The target was a response regulator from Pseudoroseomonas, or possibly one domain of it. Its binding site ran along a helix bearing both hydrophobic and charged side chains, and extended onto neighbouring strands and loops.

Target sequence: MDDTAGPGPPHPCPRTPPAMPTAGSHVVIVDDDPDVCDALRFLLEADGRAARGYASAPEFLRAAPGEDIACLVLDYRLPDRNGLDLARQARALGIAAPILLIAGSPDPGLQQRAERLGIRHVLAKPLADDTLLQAIRDSLGPQDSGQPPTVS

Starting binder, a helical minibinder of 72 residues: RSRRDWVDWLLRVMERYLRNALRAIANAIAAASEDEEDEEAAETASEAIAKFRRIRRRFRELRRKLKKKLRR

Predicted complex (target, then binder):
Amino acid sequence: MDDTAGPGPPHPCPRTPPAMPTAGSHVVIVDDDPDVCDALRFLLEADGRAARGYASAPEFLRAAPGEDIACLVLDYRLPDRNGLDLARQARALGIAAPILLIAGSPDPGLQQRAERLGIRHVLAKPLADDTLLQAIRDSLGPQDSGQPPTVS
Amino acid sequence: RSRRDWVDWLLRVMERYLRNALRAIANAIAAASEDEEDEEAAETASEAIAKFRRIRRRFRELRRKLKKKLRR
């Protein structure tokens, strides 16, 4: 039974895993608004990066062991937990990918706890135009992205 | 505020990206027109136009959904 045609989130980029799974192949986004997930995926794909969005922490955690994650972008405010707790849970599952945390009002306690989990960036809303995409690029910069530039 | 800052930011950045993509495609079309006998350049330009139209359609759908959130 194949239900890939359902209405809802856009389908993931159908790709076989890369031959060298050192950095992962997808930027993963967790935000409780599926339209925000879709828009971020659009921007990342337009920037030449494969992306996948999850509108809930439970859905992400269920899928996480099978995901090839290059970078994890977490909104701090989620309905059932904060993004830092989700990052801790992702680490407990063995996910070593860089994590970016997006918060409306980060405080010093949040920054210190994020650093203990190896979170590369805690970004404050509202973001400047390219802040998020640049932070993602910085998280992936030492690795072979292999991505062509945007349409030239 | 932070509740809707995401949506405002997304709308602004997506629109800028679409403008930049349109400019890049116009440049690719102009390059293909320099040699009308170059079938590979013509095919590349045609594929870029089709890809741009798909991207523009997806952008308009996302924009409509995001704007509904601003209205509440």

All structures and binding effects described here were computed rather than measured.

At the start, the binder's first helix laid Trp6, Trp9, Leu10, Val13 and Met14 against a hydrophobic surface that included target Val36, Leu40, Leu43 and Leu127. Its second helix ran from target Phe42 to the acidic Asp33 and Asp35. Each candidate made one or two swaps in the template, meaning the best binder so far.

With p.Ala41Val and p.Thr44Trp, predicted affinity for the target stayed put. Neither second-helix position had held a steady contact before. In a shifted pose, binder Val41 grazed target Cys13 and Trp44 rested on target Pro14, while binder Leu62 lost target Ala39. The new contacts lay outside the main site, and the swaps were not kept.

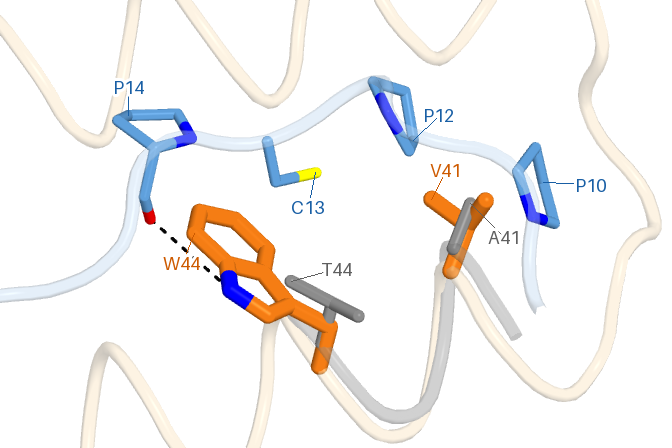
The p.Ala41Val and p.Thr44Trp swaps near target Cys13 and Pro14, with the old binder overlaid on the new pose, old side chains gray, new ones orange and target residues blue. Throughout, dashed lines are the polar contacts of just the one model drawn; some don't hold up in repeat predictions, and the text doesn't count them.

The read on p.Trp6Ser was a probable loss in affinity. In the first helix, the tryptophan had hydrogen-bonded to target Asp31 and nestled among Val36, Leu40, Ile102, Lys125 and Leu127. Serine offered only a hydrogen bond to target Lys125, presumably a poor exchange for a large ring covering nonpolar surface. The template kept Trp6.

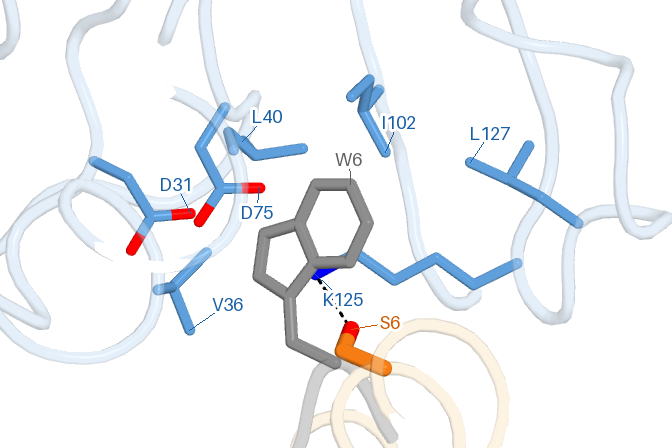
The p.Trp6Ser swap among target Asp31, Val36, Leu40, Ile102, Lys125 and Leu127.

The candidate carrying p.Thr44Trp alone was likely to bind about as well as the template. Where threonine had lacked a steady partner, tryptophan now leaned on target His11. Reaching the target's N-terminal stretch again seemed to add little, and the swap was dropped.

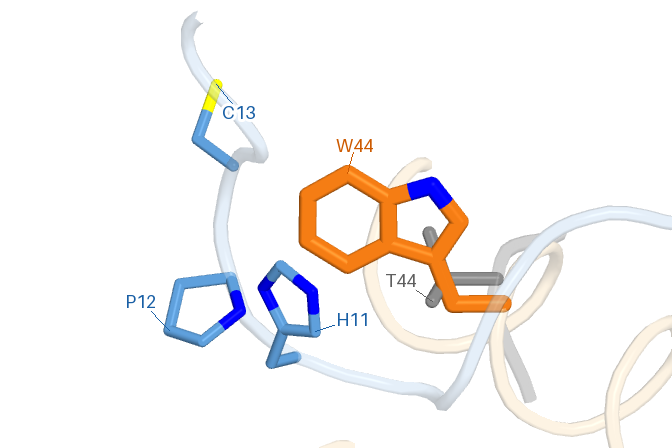
The p.Thr44Trp swap beside target His11, Pro12 and Cys13, with the old binder overlaid.

Next came p.Ala24Gln with p.Ile55Arg, and the result was a tighter predicted binder than the template. Position 24, in the first helix, had no steady target contact with either side chain. In the second helix, Ile55 had lain against target Phe42, which arginine only brushed. These contacts did not explain the gain, and neither swap could be credited alone. Both entered the template.

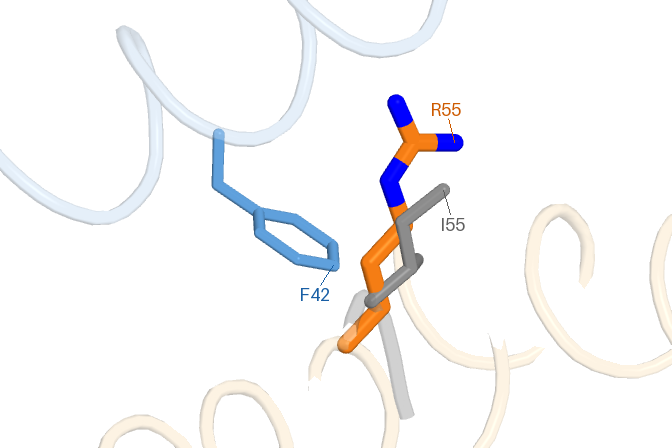
The p.Ile55Arg swap next to target Phe42.

With p.Ser2Gly and p.Arg58Asn in place, modelled binding was weaker than for the template. Ser2, in the binder's opening loop, had rested on target Lys125, which glycine scarcely reached. Second-helix position 58 still met target Phe42, and binder Arg12 gained a hydrogen bond to the backbone of target Leu127. Glycine's flexibility or asparagine's poor fit to helices could have been responsible. Neither was kept.

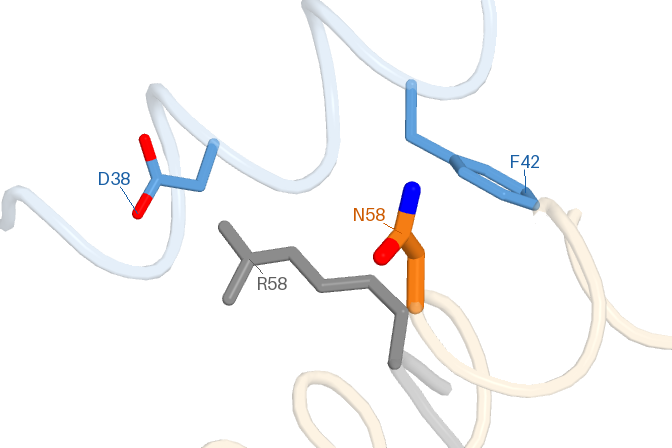
The p.Arg58Asn swap near target Asp38 and Phe42.

In the prediction, p.Trp6Phe with p.Leu66Gln left the binder holding the target far less tightly. Binder Trp6 had supplied hydrophobic packing and a hydrogen bond to target Asp31, while Leu66, late in the second helix, had sat against target Asp35. The candidate could not be placed reliably on the target, so its contacts were unknown. The smaller ring, the more polar side chain at 66 or both might have mattered, and the template stood.

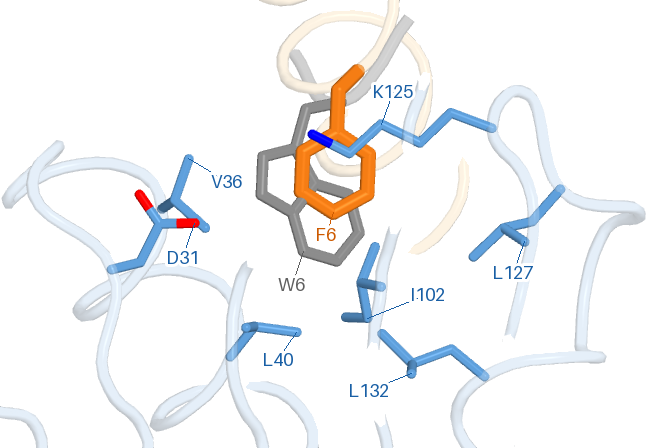
The p.Trp6Phe swap with target Asp31, Val36, Leu40, Lys125 and Leu127.

With p.Trp9Ser, affinity for the target was expected to increase. This first-helix tryptophan had touched target Leu43, Leu127, Asp129 and Leu132 and hydrogen-bonded to the backbone of Ala128. Serine bonded to the backbone of target Leu127 instead. Binder Trp6 also lost target Asp31 and Leu40, and binder Leu10 lost target Ala39.

A design could therefore improve while shedding contacts. Perhaps the small hydroxyl side chain let the helix settle more comfortably against the target loop than the bulky ring had. Ser9 joined the template.

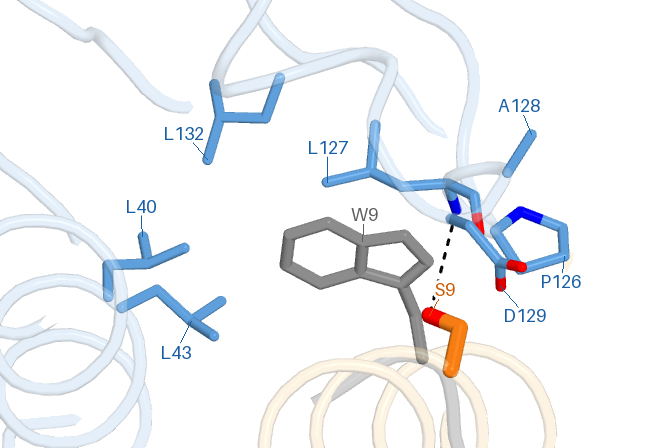
The p.Trp9Ser swap beside target Leu43, Leu127, Ala128, Asp129 and Leu132.

The read on p.Leu62His was a large predicted loss in affinity. From the second helix, leucine had fitted against target Asp38 and Phe42, but no dependable pose emerged with histidine. A polar, rigid ring plausibly suited this spot less than an aliphatic side chain able to fit around the target's phenylalanine. Leu62 stayed.

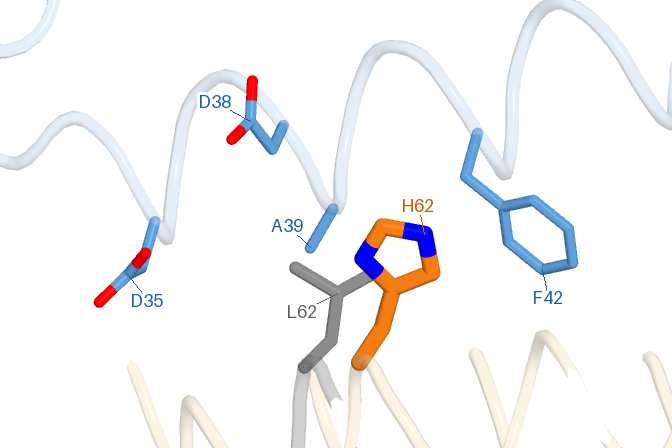
The p.Leu62His swap among target Asp35, Asp38, Ala39 and Phe42.

The candidate combining p.Trp6Leu and p.Lys69Glu was likely to bind far less avidly than the template. Leucine at 6 retained target Leu127 but gave up Val36, Ile102 and Lys125, and binder Leu10 also lost target Val36. Near the end of the second helix, Lys69 had formed salt bridges with target Asp33 and Asp35, whereas glutamate put a negative charge close to Asp33. Lost packing and repulsion could both have contributed, and the pair was discarded.

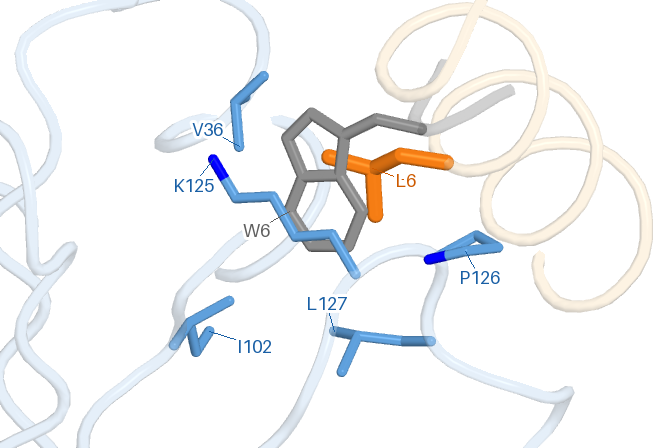
The p.Trp6Leu swap against target Val36, Ile102, Lys125 and Leu127.

Under evaluation next were p.Arg3Gln and p.Arg55Leu, which gave a looser predicted binder than the template. Arg3, in the opening loop, had made a salt bridge with target Asp33, which neutral glutamine merely skimmed. Position 55 met target Phe42 and Ala46 with either side chain, and binder Lys69 gained packing against target Asp35. The lost charge pair was one possible cause, though its effect was not isolated. Both arginines remained.

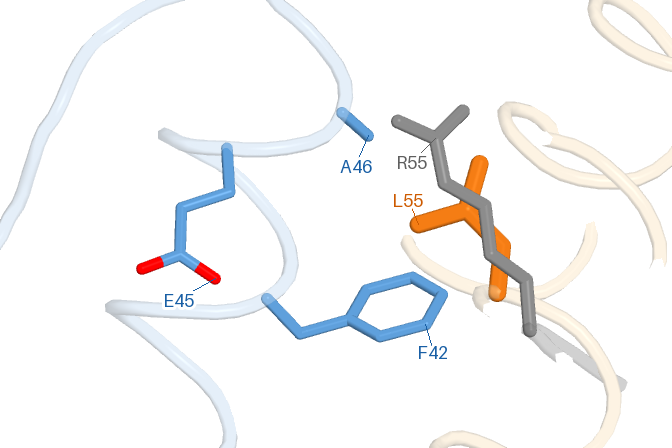
The p.Arg55Leu swap near target Phe42, Glu45 and Ala46.

With p.Phe59Tyr and p.Lys69Ala in place, computed binding was about the same as for the template. Tyrosine preserved the second helix's aromatic contact with target Phe42. Alanine gave up the salt bridges to target Asp33 and Asp35, and binder Asp5 slipped off target Pro126. Those bridges thus looked dispensable, unless tyrosine had made up for them. The template was unchanged.

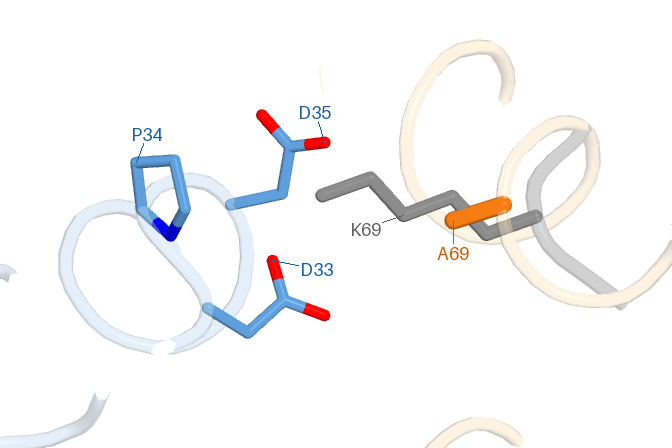
The p.Lys69Ala swap beside target Asp33, Pro34 and Asp35.

Probably, p.Asp5Ala left the binder holding the target about as tightly in the model. Both side chains, early in the first helix, rested on target Pro126, suggesting that this contact had no need of a carboxylate. The swap was not carried forward.

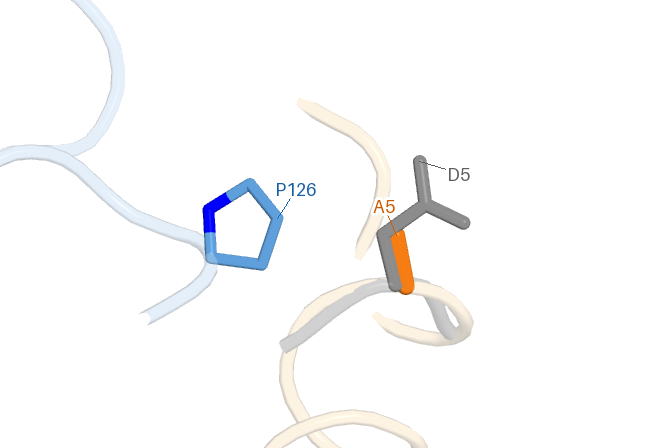
The p.Asp5Ala swap next to target Pro126.

In the case of p.Leu66His, predicted affinity fell sharply. Leucine had pressed against target Asp35, which histidine hardly touched, and the effects spread. Binder Arg16 lost its salt bridge to target Asp130, and binder Tyr17 and Phe59 lost target Leu133 and Phe42, respectively. New contacts from binder Leu10, Tyr17 and Leu62 to target Ala39, Phe42 and Asp35, in that order, did not compensate. Leucine may have helped seat the helices even though its partner was acidic, and it was retained.

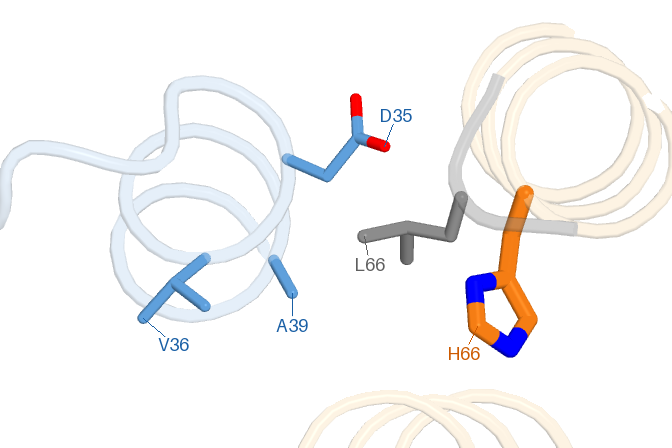
The p.Leu66His swap near target Asp35, Val36 and Ala39.

The read on p.Phe59Leu was a steep drop in computed affinity. Leucine still reached target Phe42, while binder Tyr17 lost target Ala46, a change too small to explain the result by itself. Since tyrosine had been tolerated at 59 in a paired swap, an aromatic ring may have mattered for meeting target Phe42 or bracing the binder's own helices. The template kept Phe59.

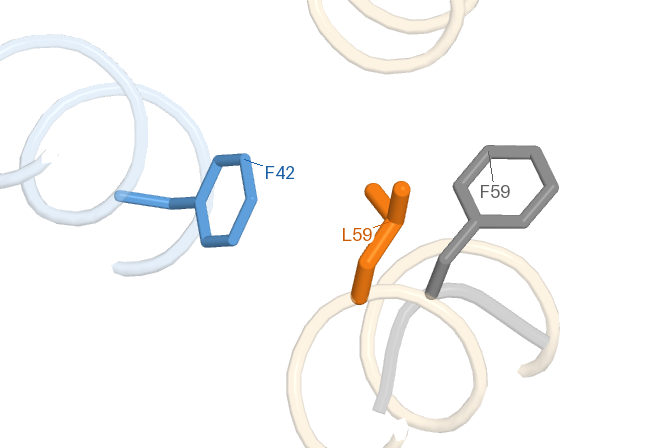
The p.Phe59Leu swap against target Phe42.

The p.Ser2Ile candidate was predicted to bind more avidly than the template. By this stage, the loop serine had no steady target contact, whereas isoleucine lightly touched target Asp33 and Val36. Binder Arg16 gained packing against target Asp129, as did binder Lys69 against target Asp35, although binder Arg3 lost its bridge to target Asp33. Nonpolar bulk at the edge of the hydrophobic patch may have helped, directly or by adjusting the fit. Ile2 was adopted.

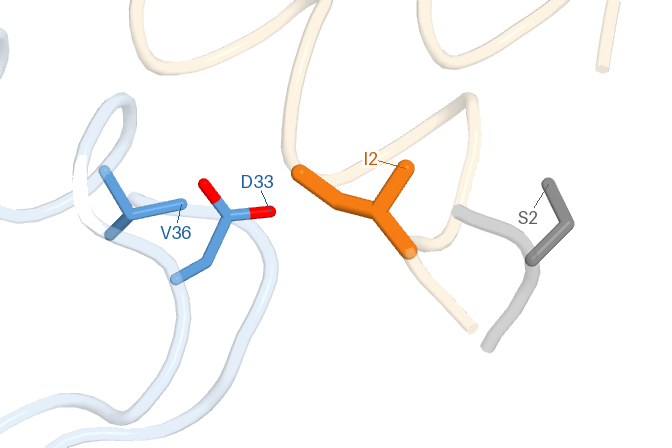
The p.Ser2Ile swap beside target Asp33 and Val36, with the old binder overlaid.

Then p.Ala31Gln was evaluated, and the resulting binder was modelled as about as tight as the template. This first-helix position made no steady target contact before or after, which fitted the unchanged outcome. Alanine remained.

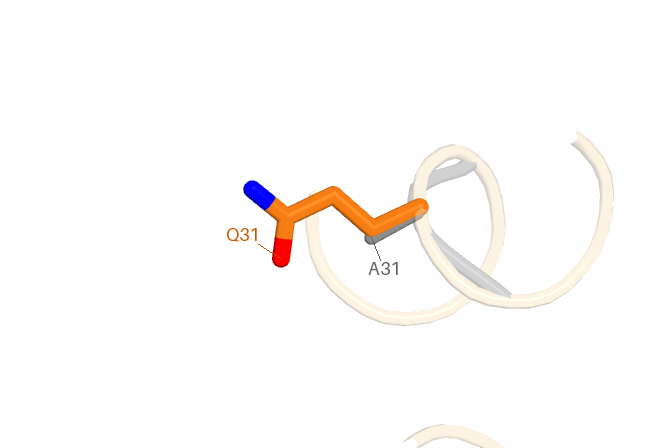
The p.Ala31Gln swap, with the old binder overlaid and no target residue near enough to draw.

The best design overall carried p.Ser2Ile, p.Trp9Ser, p.Ala24Gln and p.Ile55Arg, and its predicted binding was far better than that of the starting binder.

Final sequence: RIRRDWVDSLLRVMERYLRNALRQIANAIAAASEDEEDEEAAETASEAIAKFRRRRRRFRELRRKLKKKLRR

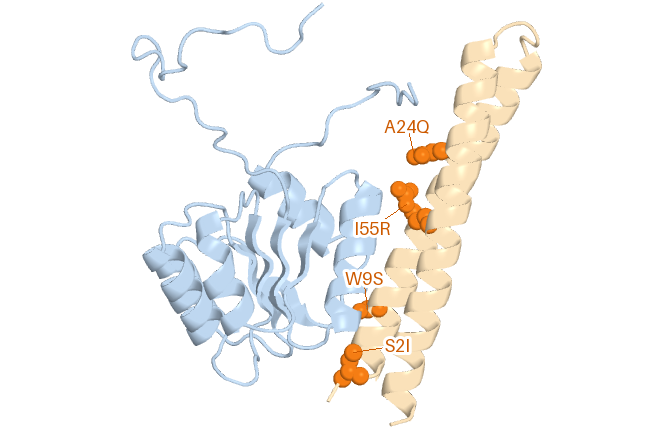
The final complex, with the target pale blue, the binder pale orange and side chains that differ from the start as orange spheres.

Along the binder's first helix, the predictions favored tryptophan at 6, covering target Val36, Ile102, Lys125 and Leu127, but a small serine at 9, hydrogen-bonded to the backbone of target Leu127. Isoleucine was preferred to serine at 2. Binder Leu10, Val13, Met14, Tyr17 and Leu18 continued the packing, and Arg16 paired with target Asp129 and Asp130, although none of these was varied.

Along the second helix, the predictions favored an aromatic ring at 59 and leucine at 62 around target Phe42, with leucine at 66 against target Asp35. Arginines at 55 and 58 were supported only by paired swaps, while positions 5, 31, 41 and 44 offered no gain with the residues tried. The changes to avoid were histidine at 62 or 66, leucine at 59, a smaller side chain at 6 and, less certainly, a negative charge at 69 facing target Asp33.